# Side-chain swaps in a nanobody against LURP-one-related 7

The target is Protein LURP-one-related 7 from Arabidopsis thaliana.

Target sequence: MADSETPYHPDPEDLRRIPVDLFASKKLPGLSSGDLGFADSSEHLVFILRKSSSSLKSLLDSSGVPLFSISRLHNGVWELHKGDVEKRKDLVLTVKRTSKRFSKTESEVSFAGESSENLVIKGVPFQKSCTIYSQDSIVAQTSLMYKLRQIYVGRSKFRLTIFPGSIDHSLVVAMVAIFLQG

Starting nanobody, numbered sequentially along the chain: ELQLVESGGGLVQAGGSLTVSCAASGFTFDDYAMGWSRQAPGKERELVAGITSGGSTYYADTVKGRFTISRDNAKNTLYLQMNSLKPEDTAMYYCAADEYFGSEWSDFDYWGQGTQVTVSG

Backbone model:
């Protein structure tokens, strides 16, 4: 059988056991004006959110390759589609608000296709407060860098912590971007 | 060009009410987070109220229960209804817009020129 051996690679399970922090900001090295960047702790861009047209935003990788398009329907439901901001492509998930009490919001994520593990997002969108749950487990959570007047360097908008799990980080970032706009 | 033009400011007696408005043009209003910030002489600008494109609202503790933010997407207009006004509410009130999210620190991309609200008494 053809050997697929490559140079040393870390065990994927070891990588999954460590939470990943991404930092959202409009001012990062390599980020174009008008974009919102998600960077690692060294300020290296990982994802870019860009307005593509009046009702559409794209989530891009660090090289600017479109991963998903984000759109809001008139009924308040959000859709995530694969690829560029072209007209309707493969639907990946929808996000629908299910509860709003005072400033607190709850939304449900429904994945397209047969693997239908619904997620719940809770938080306060305007304050950039967002926690994504898979049943009783936390998938990801945002942190308010300056809410409590703690000492932090520079202008940071928020931190997103993605906990070990099976959900693609680009999908987590897309869900956070959707929730914080709704 | 994106423009935000505030109106409706004026002189009002303590305990009174006032509505300020912000007319927006040059962008798809529905897609933006909007906010009202204010700045009194000698003070830092502070976010008073915010509303996301999806309708979620935020209020500063100093105005909660007295002020109401709303948006009329058909008219591209943002409103701030201010009730039970106090002399401490005296400030220049600025409309603001952000393409992605709101900000508690009045860190918006676009700003209007402001409308003065003066509360006497």
């Amino acid at each position: 059988m053809a050997d697929s051996e490559t140079p040393y690679h870390p065990d994927p399970e070891d990588l999954r056991r460590i939470p990943v922090d991404l930092f959202a900001s409009k001012k990062l090295p390599g980020l174009s004006s008008g974009d919102l960047g998600f960077a690692d702790s060294s300020e290296h861009l990982v994802f870019i959110l860009r307005k593509s047209s009046s009702s559409l935003k794209s989530l891009l990788d660090s090289s600017g390759v479109p991963l998903f398009s984000i759109s809001r329907l008139h009924n308040g439901v959000w859709e995530l589609h694969k690829g560029d901001v072209e007209k309707r492509k493969d639907l990946v998930l929808t996000v629908k608000r299910t509860s709003k009490r005072f400033s607190k919001t709850e939304s449900e994520v429904s994945f397209a296709g047969e693997s239908s593990e619904n997620l719940v997002i809770k938080g306060v969108p305007f304050q950039k407060s967002c926690t994504i749950y898979s049943q009783d487990s936390i998938v990801a959570q945002t942190s308010l860098m300056y809410k409590l007047r703690q000492i932090y360097v520079g202008r940071s908008k928020f931190r997103l912590t993605i906990f070990p799990g099976s959900i693609d980080h680009s999908l987590v970032v897309a869900m956070v971007a959707i929730f914080l706009q709704g | 060009e994106l423009q935000l033009v505030e109106s409706g400011g004026g002189l009002v007696q303590a305990g009174g009410s006032l509505t300020v408005s912000c007319a927006a043009s040059g962008f798809t209003f529905d897609d933006y987070a909007m906010g009202w910030s204010r700045q009194a002489p000698g003070k830092e600008r502070e976010l008073v109220a915010g509303i996301t494109s999806g309708g979620s609202t935020y209020y500063a503790d100093t105005v909660k229960g007295r002020f109401t933010i709303s948006r009329d997407n058909a008219k591209n207009t943002l409103y701030l209804q201010m009730n039970s006004l106090k002399p401490e509410d005296t400030a220049m009130y600025y409309c603001a817009a952000d393409e992605y999210f709101g900000s508690e620190w009045s860190d918006f991309d676009y700003w209007g020129q402001g409308t003065q609200v003066t509360v006497s008494g």

Every structure and every effect on binding described here comes from computation, not from an experiment.

## S103E

The binder's Ser103, in CDR3, only grazes target Phe126 and Lys128. Would an S103E variant outcompete the starting design, our first baseline?

No, it is predicted to lose by a wide margin. The variant has no reliable placement on the target, so contacts cannot explain the loss.

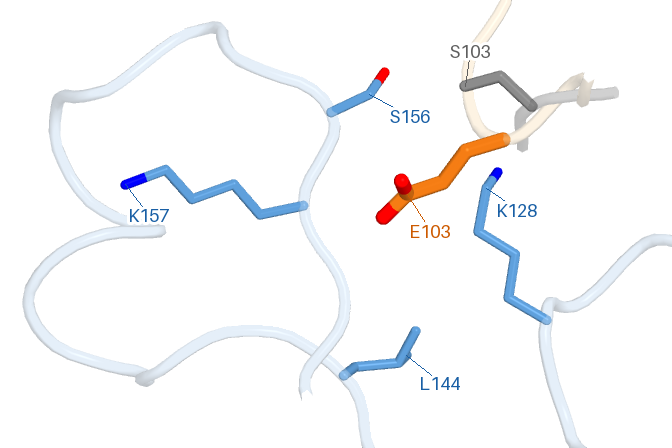
S103E beside target Lys128, Leu144, Ser156 and Lys157, with the old side chain gray, the new one orange and target residues blue. In every panel, a dashed line is a polar contact in that particular model; the text goes by what most predictions agree on, which may be fewer bonds.

## S53E and S103E

This variant pairs S103E with a swap at CDR2's Ser53, which hydrogen-bonds to target Arg72 and Gln181. Should we agree with a claim that it beats the baseline?

No, predicted binding is about equal, and neither swap is kept. Glu53 retains only the backbone bond to Arg72, while Glu103 forms a salt bridge with target Lys26 and hydrogen bonds with Lys128 and Ser156. The effect of glutamate at 103 apparently depends on the rest of the binder.

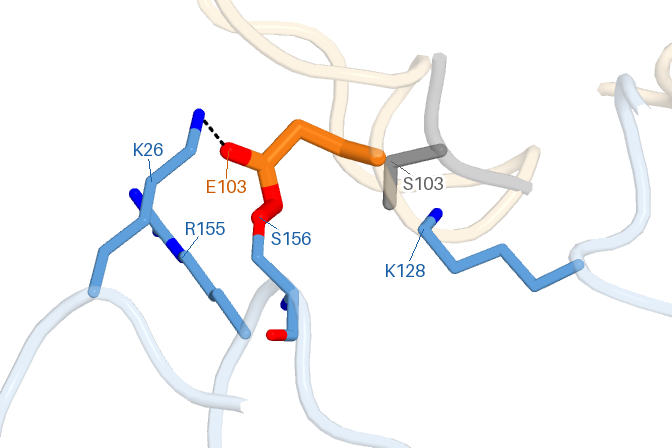
S103E with target Lys26, Lys128, Arg155 and Ser156.

## W105Y and D107W

In CDR3, Trp105 has no lasting target contact, and Asp107 just brushes target Lys26, Arg155 and Lys157. Do W105Y and D107W do anything to binding at all?

Not really: the pair is computed to be neutral, and the baseline stands. Tyr105 rests against target Tyr146 and Arg149, and Trp107 against Lys128 and Lys157, so added contact need not bring a predicted gain.

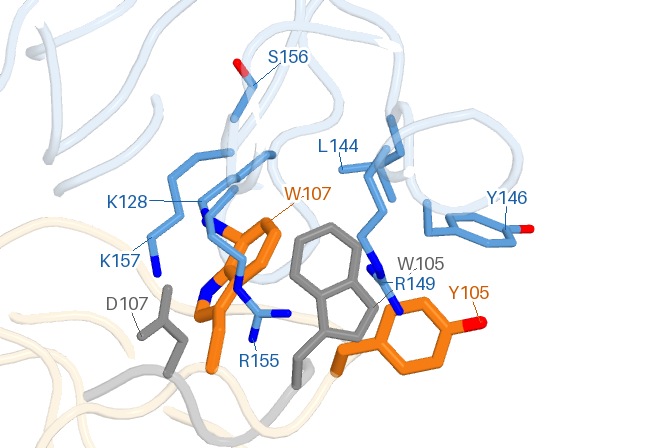
W105Y and D107W with target Lys128, Tyr146, Arg149 and Lys157.

## Y100W and S103E

CDR3's Tyr100 lies against target Gly34, Asp35, Leu36, Leu49 and Lys57, and hydrogen-bonds to the backbones of Gly34 and Lys51. If we introduce Y100W together with S103E, should we expect improvement?

Yes, better binding is expected, and this variant becomes the baseline. Trp100 keeps the Gly34 bond and both leucines, and its packing now includes target Lys26, Arg50, Lys51 and Gln181. Glu103 forms a salt bridge with target Lys128.

Since S103E alone fares badly, tryptophan seems to make the difference, perhaps because its larger ring covers more of the leucines and the nonpolar stems of the lysines. It is not tested without Glu103, however.

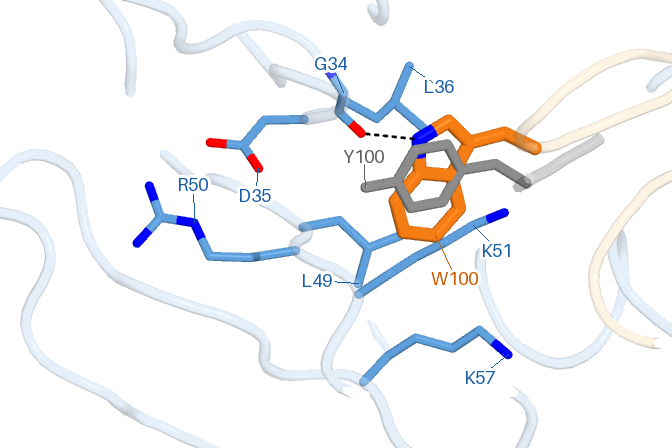
Y100W among target Gly34, Leu36, Leu49, Arg50, Lys51 and Lys57.

## E99T, W100Y and E104Y

In CDR3, Glu99 bonds through its backbone to target Lys51, Trp100 covers the leucine patch, and Glu104 hydrogen-bonds to target Gln127. Does the nanobody bind better with E99T, W100Y and E104Y?

No, predicted binding is far worse, and the swaps are dropped. No dependable bound structure emerges. Restoring tyrosine recreates the Tyr100 and Glu103 pairing of the first variant, which may matter, but no swap is isolated here.

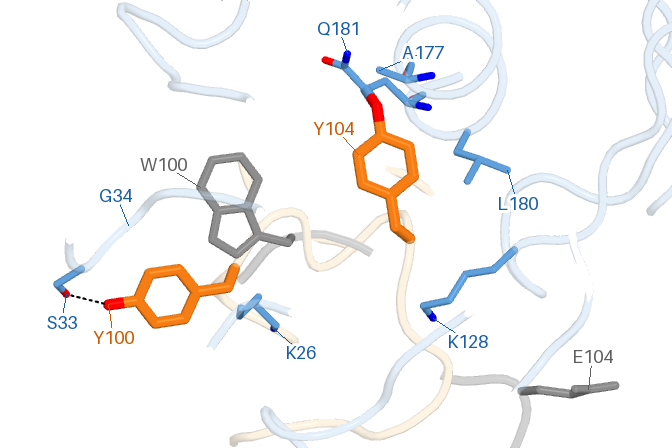
W100Y and E104Y, with the old binder laid onto the new pose, near target Lys26, Gly34, Lys128 and Gln181.

## E99Q and E104W

What happens when the binder's Glu99 and Glu104, the partners of target Lys51 and Gln127, instead become glutamine and tryptophan?

Binding is expected to stay level, so the baseline holds. Gln99 preserves the backbone bond, and Trp104 leans on Gln127 in place of hydrogen-bonding to it. Neither negative charge appears essential.

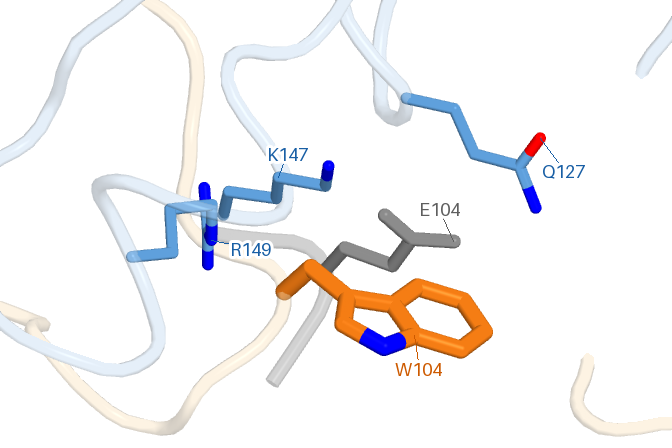
E104W with target Gln127, Lys147 and Arg149.

## E99Q

Now only the binder's Glu99, with its backbone bond to target Lys51, changes. Would E99Q alone outcompete the baseline?

Plausibly not; the two are modelled as evenly matched, and the swap is set aside. The Lys51 bond survives, presumably because it does not use the side chain. By comparison, E104W in the previous variant also looks roughly neutral.

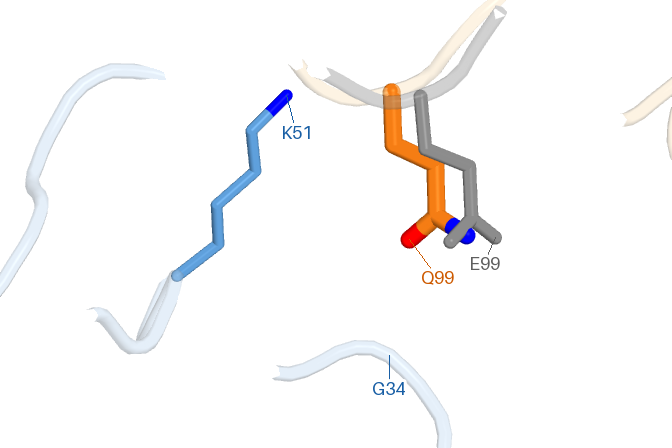
E99Q beside target Gly34 and Lys51.

## W105Q

CDR3's Trp105 still has no consistent partner on the target. Suppose W105Q is said to make a better binder: do you agree?

Agree, though the predicted gain is slight. This variant becomes the baseline. Gln105 finds no consistent partner either, so contacts do not explain the gain. A smaller polar residue may simply suit a position where tryptophan has no target surface to cover.

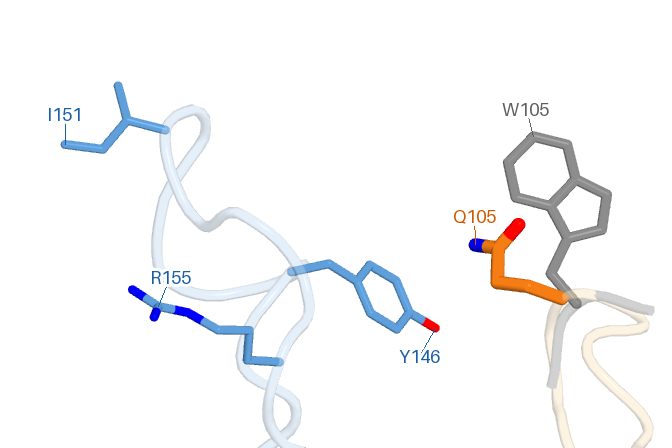
W105Q with target Tyr146, Ile151 and Arg155.

## D31T, T57Y and Y58I

CDR1's Asp31 forms a salt bridge with target Lys57. In CDR2, Thr57 bonds through its backbone to target Ser103, and Tyr58 sits against target Phe126 and Gln127. Do D31T, T57Y and Y58I affect binding?

Yes, they are predicted to weaken it and are discarded. Thr31 hydrogen-bonds to target Lys51, Tyr57 meets target Lys100 and Phe102, and Ile58 touches target Ser103, Phe126 and Gln127. The salt bridge disappears, and the binder's Glu99 and Trp100 lose their hold on Lys51. These losses, or the missing ring at 58, could be responsible.

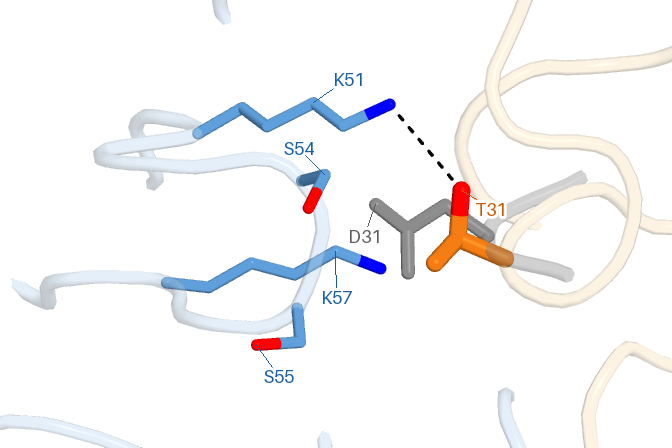
D31T with target Lys51, Ser54, Ser55 and Lys57.

## D31R, M34L, Y59T and E103V

The binder's Asp31 pairs with target Lys57, and its Glu103 with target Lys128 and Lys157. Met34 in CDR1 and Tyr59 in CDR2 only skim the target. Should we expect improvement from D31R, M34L, Y59T and E103V together?

No, expect a steep decline; the baseline stays. Arg31 bonds to the backbone of target Arg72 but brings two positive charges close. Val103 touches target Phe126 and Lys128, while Leu34 and Thr59 make no stable contact. Removing two acids from basic surroundings is a likely cause, though the four swaps cannot be separated.

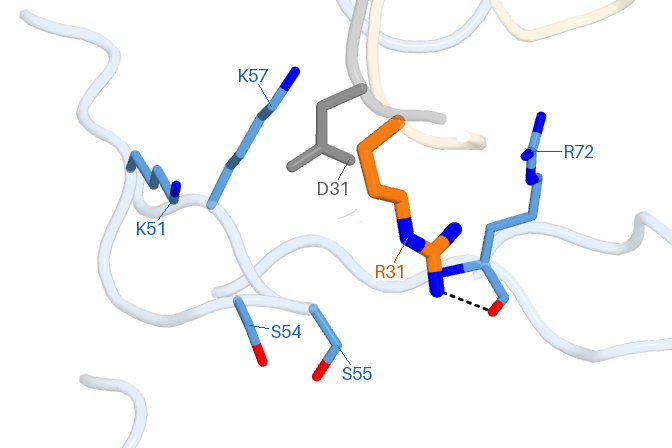
D31R with target Lys51, Lys57 and Arg72.

## S53E, E99Q, E104Y, Q105S and S106G

The binder's Ser53 bonds to target Arg72 and Gln181, its Glu99 to Lys51, and its Glu104 to Gln127. CDR3's Gln105 and Ser106 have no regular partners. Does the nanobody bind better with all five swaps?

Yes, slightly better in the prediction, and all five enter the baseline. Glu53 makes a backbone-to-backbone bond with Gln181, Gln99 keeps its bond, and Tyr104 lies against Gln127. Ser105 grazes target Arg149, and Gly106 stays unengaged. Elsewhere, the binder's Thr52 gains a bond to Gln181 and Trp100 reaches target Asp35. Small adjustments may add up, but no single swap can take the credit.

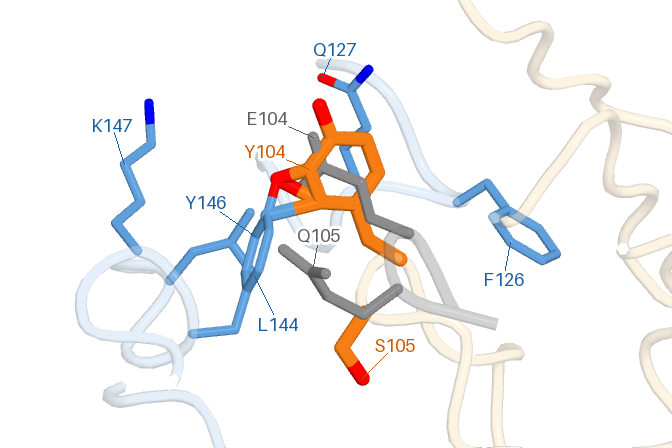
E104Y and Q105S with target Phe126, Gln127, Tyr146 and Lys147.

## E103M

CDR3's Glu103 holds a salt bridge with target Lys128. What happens to binding when methionine, similarly long but uncharged, replaces it?

Computed binding deteriorates, so glutamate stays. Met103 settles against target Lys128 and Ser156 but cannot pair with a charge. This lone swap suggests that, in this baseline, the salt bridge is worth more than nonpolar contact.

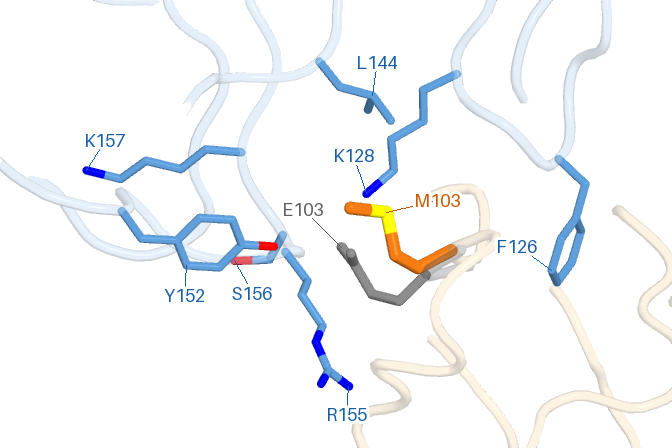
E103M with target Phe126, Lys128, Ser156 and Lys157.

## F27R, D30E and G35A

In CDR1, Phe27 and Gly35 lack persistent target contacts, and Asp30 lightly touches target Ser54 and Arg72. Would a variant with F27R, D30E and G35A outcompete the baseline?

Plausibly not; they are predicted to be evenly matched, and the baseline remains. Glu30 hydrogen-bonds to Ser54, Ala35 brushes target Phe126, and Arg27 finds no partner. The binder's Glu53 gains a salt bridge to Arg72 while Asp31 loses its own to target Lys57, so the changes may cancel.

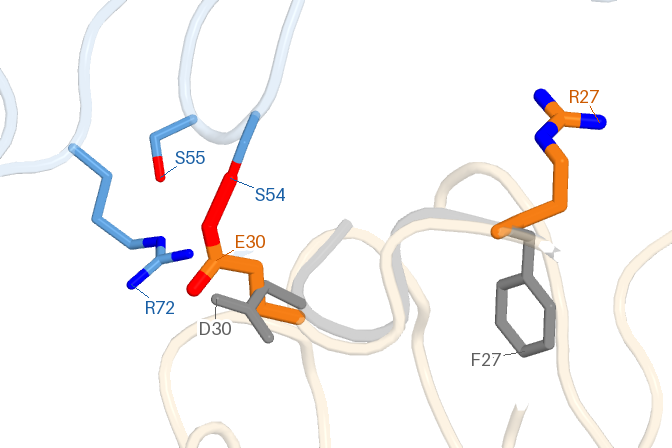
D30E and F27R with target Ser54, Ser55 and Arg72.

## A33S

CDR1's Ala33 makes glancing contact with target Phe126. Would you agree that A33S, which adds a hydroxyl, makes a better binder?

Disagree; modelled binding is about equal, and alanine is retained. Ser33 touches Phe126 just as lightly, and its hydroxyl seems to find nothing on the target to bond with.

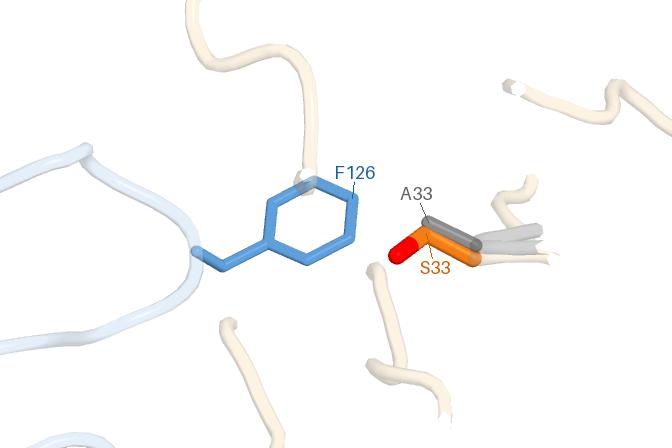
A33S beside target Phe126.

## S53E, E99Q, Y100W, S103E, E104Y, W105S and S106G together

The best design is the baseline set by the five-swap variant. Its predicted binding is far better than that of the starting nanobody, and its interface is modelled with confidence.

Final sequence: ELQLVESGGGLVQAGGSLTVSCAASGFTFDDYAMGWSRQAPGKERELVAGITEGGSTYYADTVKGRFTISRDNAKNTLYLQMNSLKPEDTAMYYCAADQWFGEYSGDFDYWGQGTQVTVSG

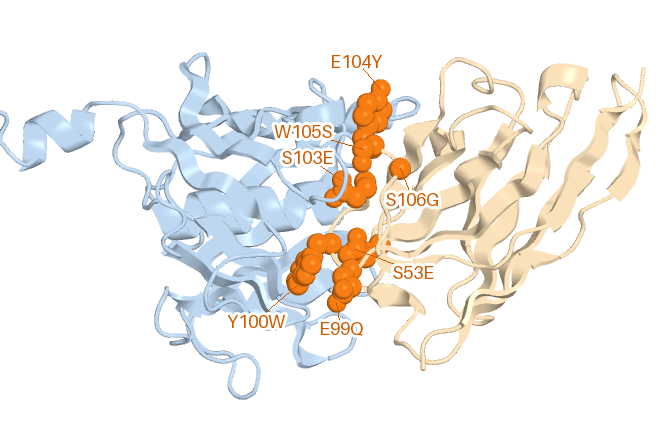
The whole final complex, with the target pale blue, the binder pale orange and side chains that differ from the start as orange spheres.

The predictions favor an aromatic core in CDR3: tryptophan at 100 against target Leu36, Leu49 and nearby lysines, and Phe101 against target Leu36, Phe158, Ala177 and Leu180. The binder's Leu47, Thr52, Tyr58 and Phe108 surround target Phe126, while CDR2 hydrogen-bonds to the target's terminal Gln181 and Gly182. Most of these binder residues are never swapped, so their importance is inferred from contacts alone.

Around this core, the predictions favor acids facing the target's lysines: Asp31 at Lys57, Asp98 and Asp109 at Lys26, and Glu103 at Lys128. Only Glu103 is tested singly, and it helps in a design carrying Trp100 but hurts when added alone to the start. Binder position 99 accepts glutamate or glutamine, 104 accepts glutamate or an aromatic ring, and 105 leans slightly toward a smaller polar residue.

The changes to avoid are a nonpolar residue at 103 and, less certainly because they come with other swaps, a return to tyrosine at 100, loss of the acid at 31 and loss of the ring at 58.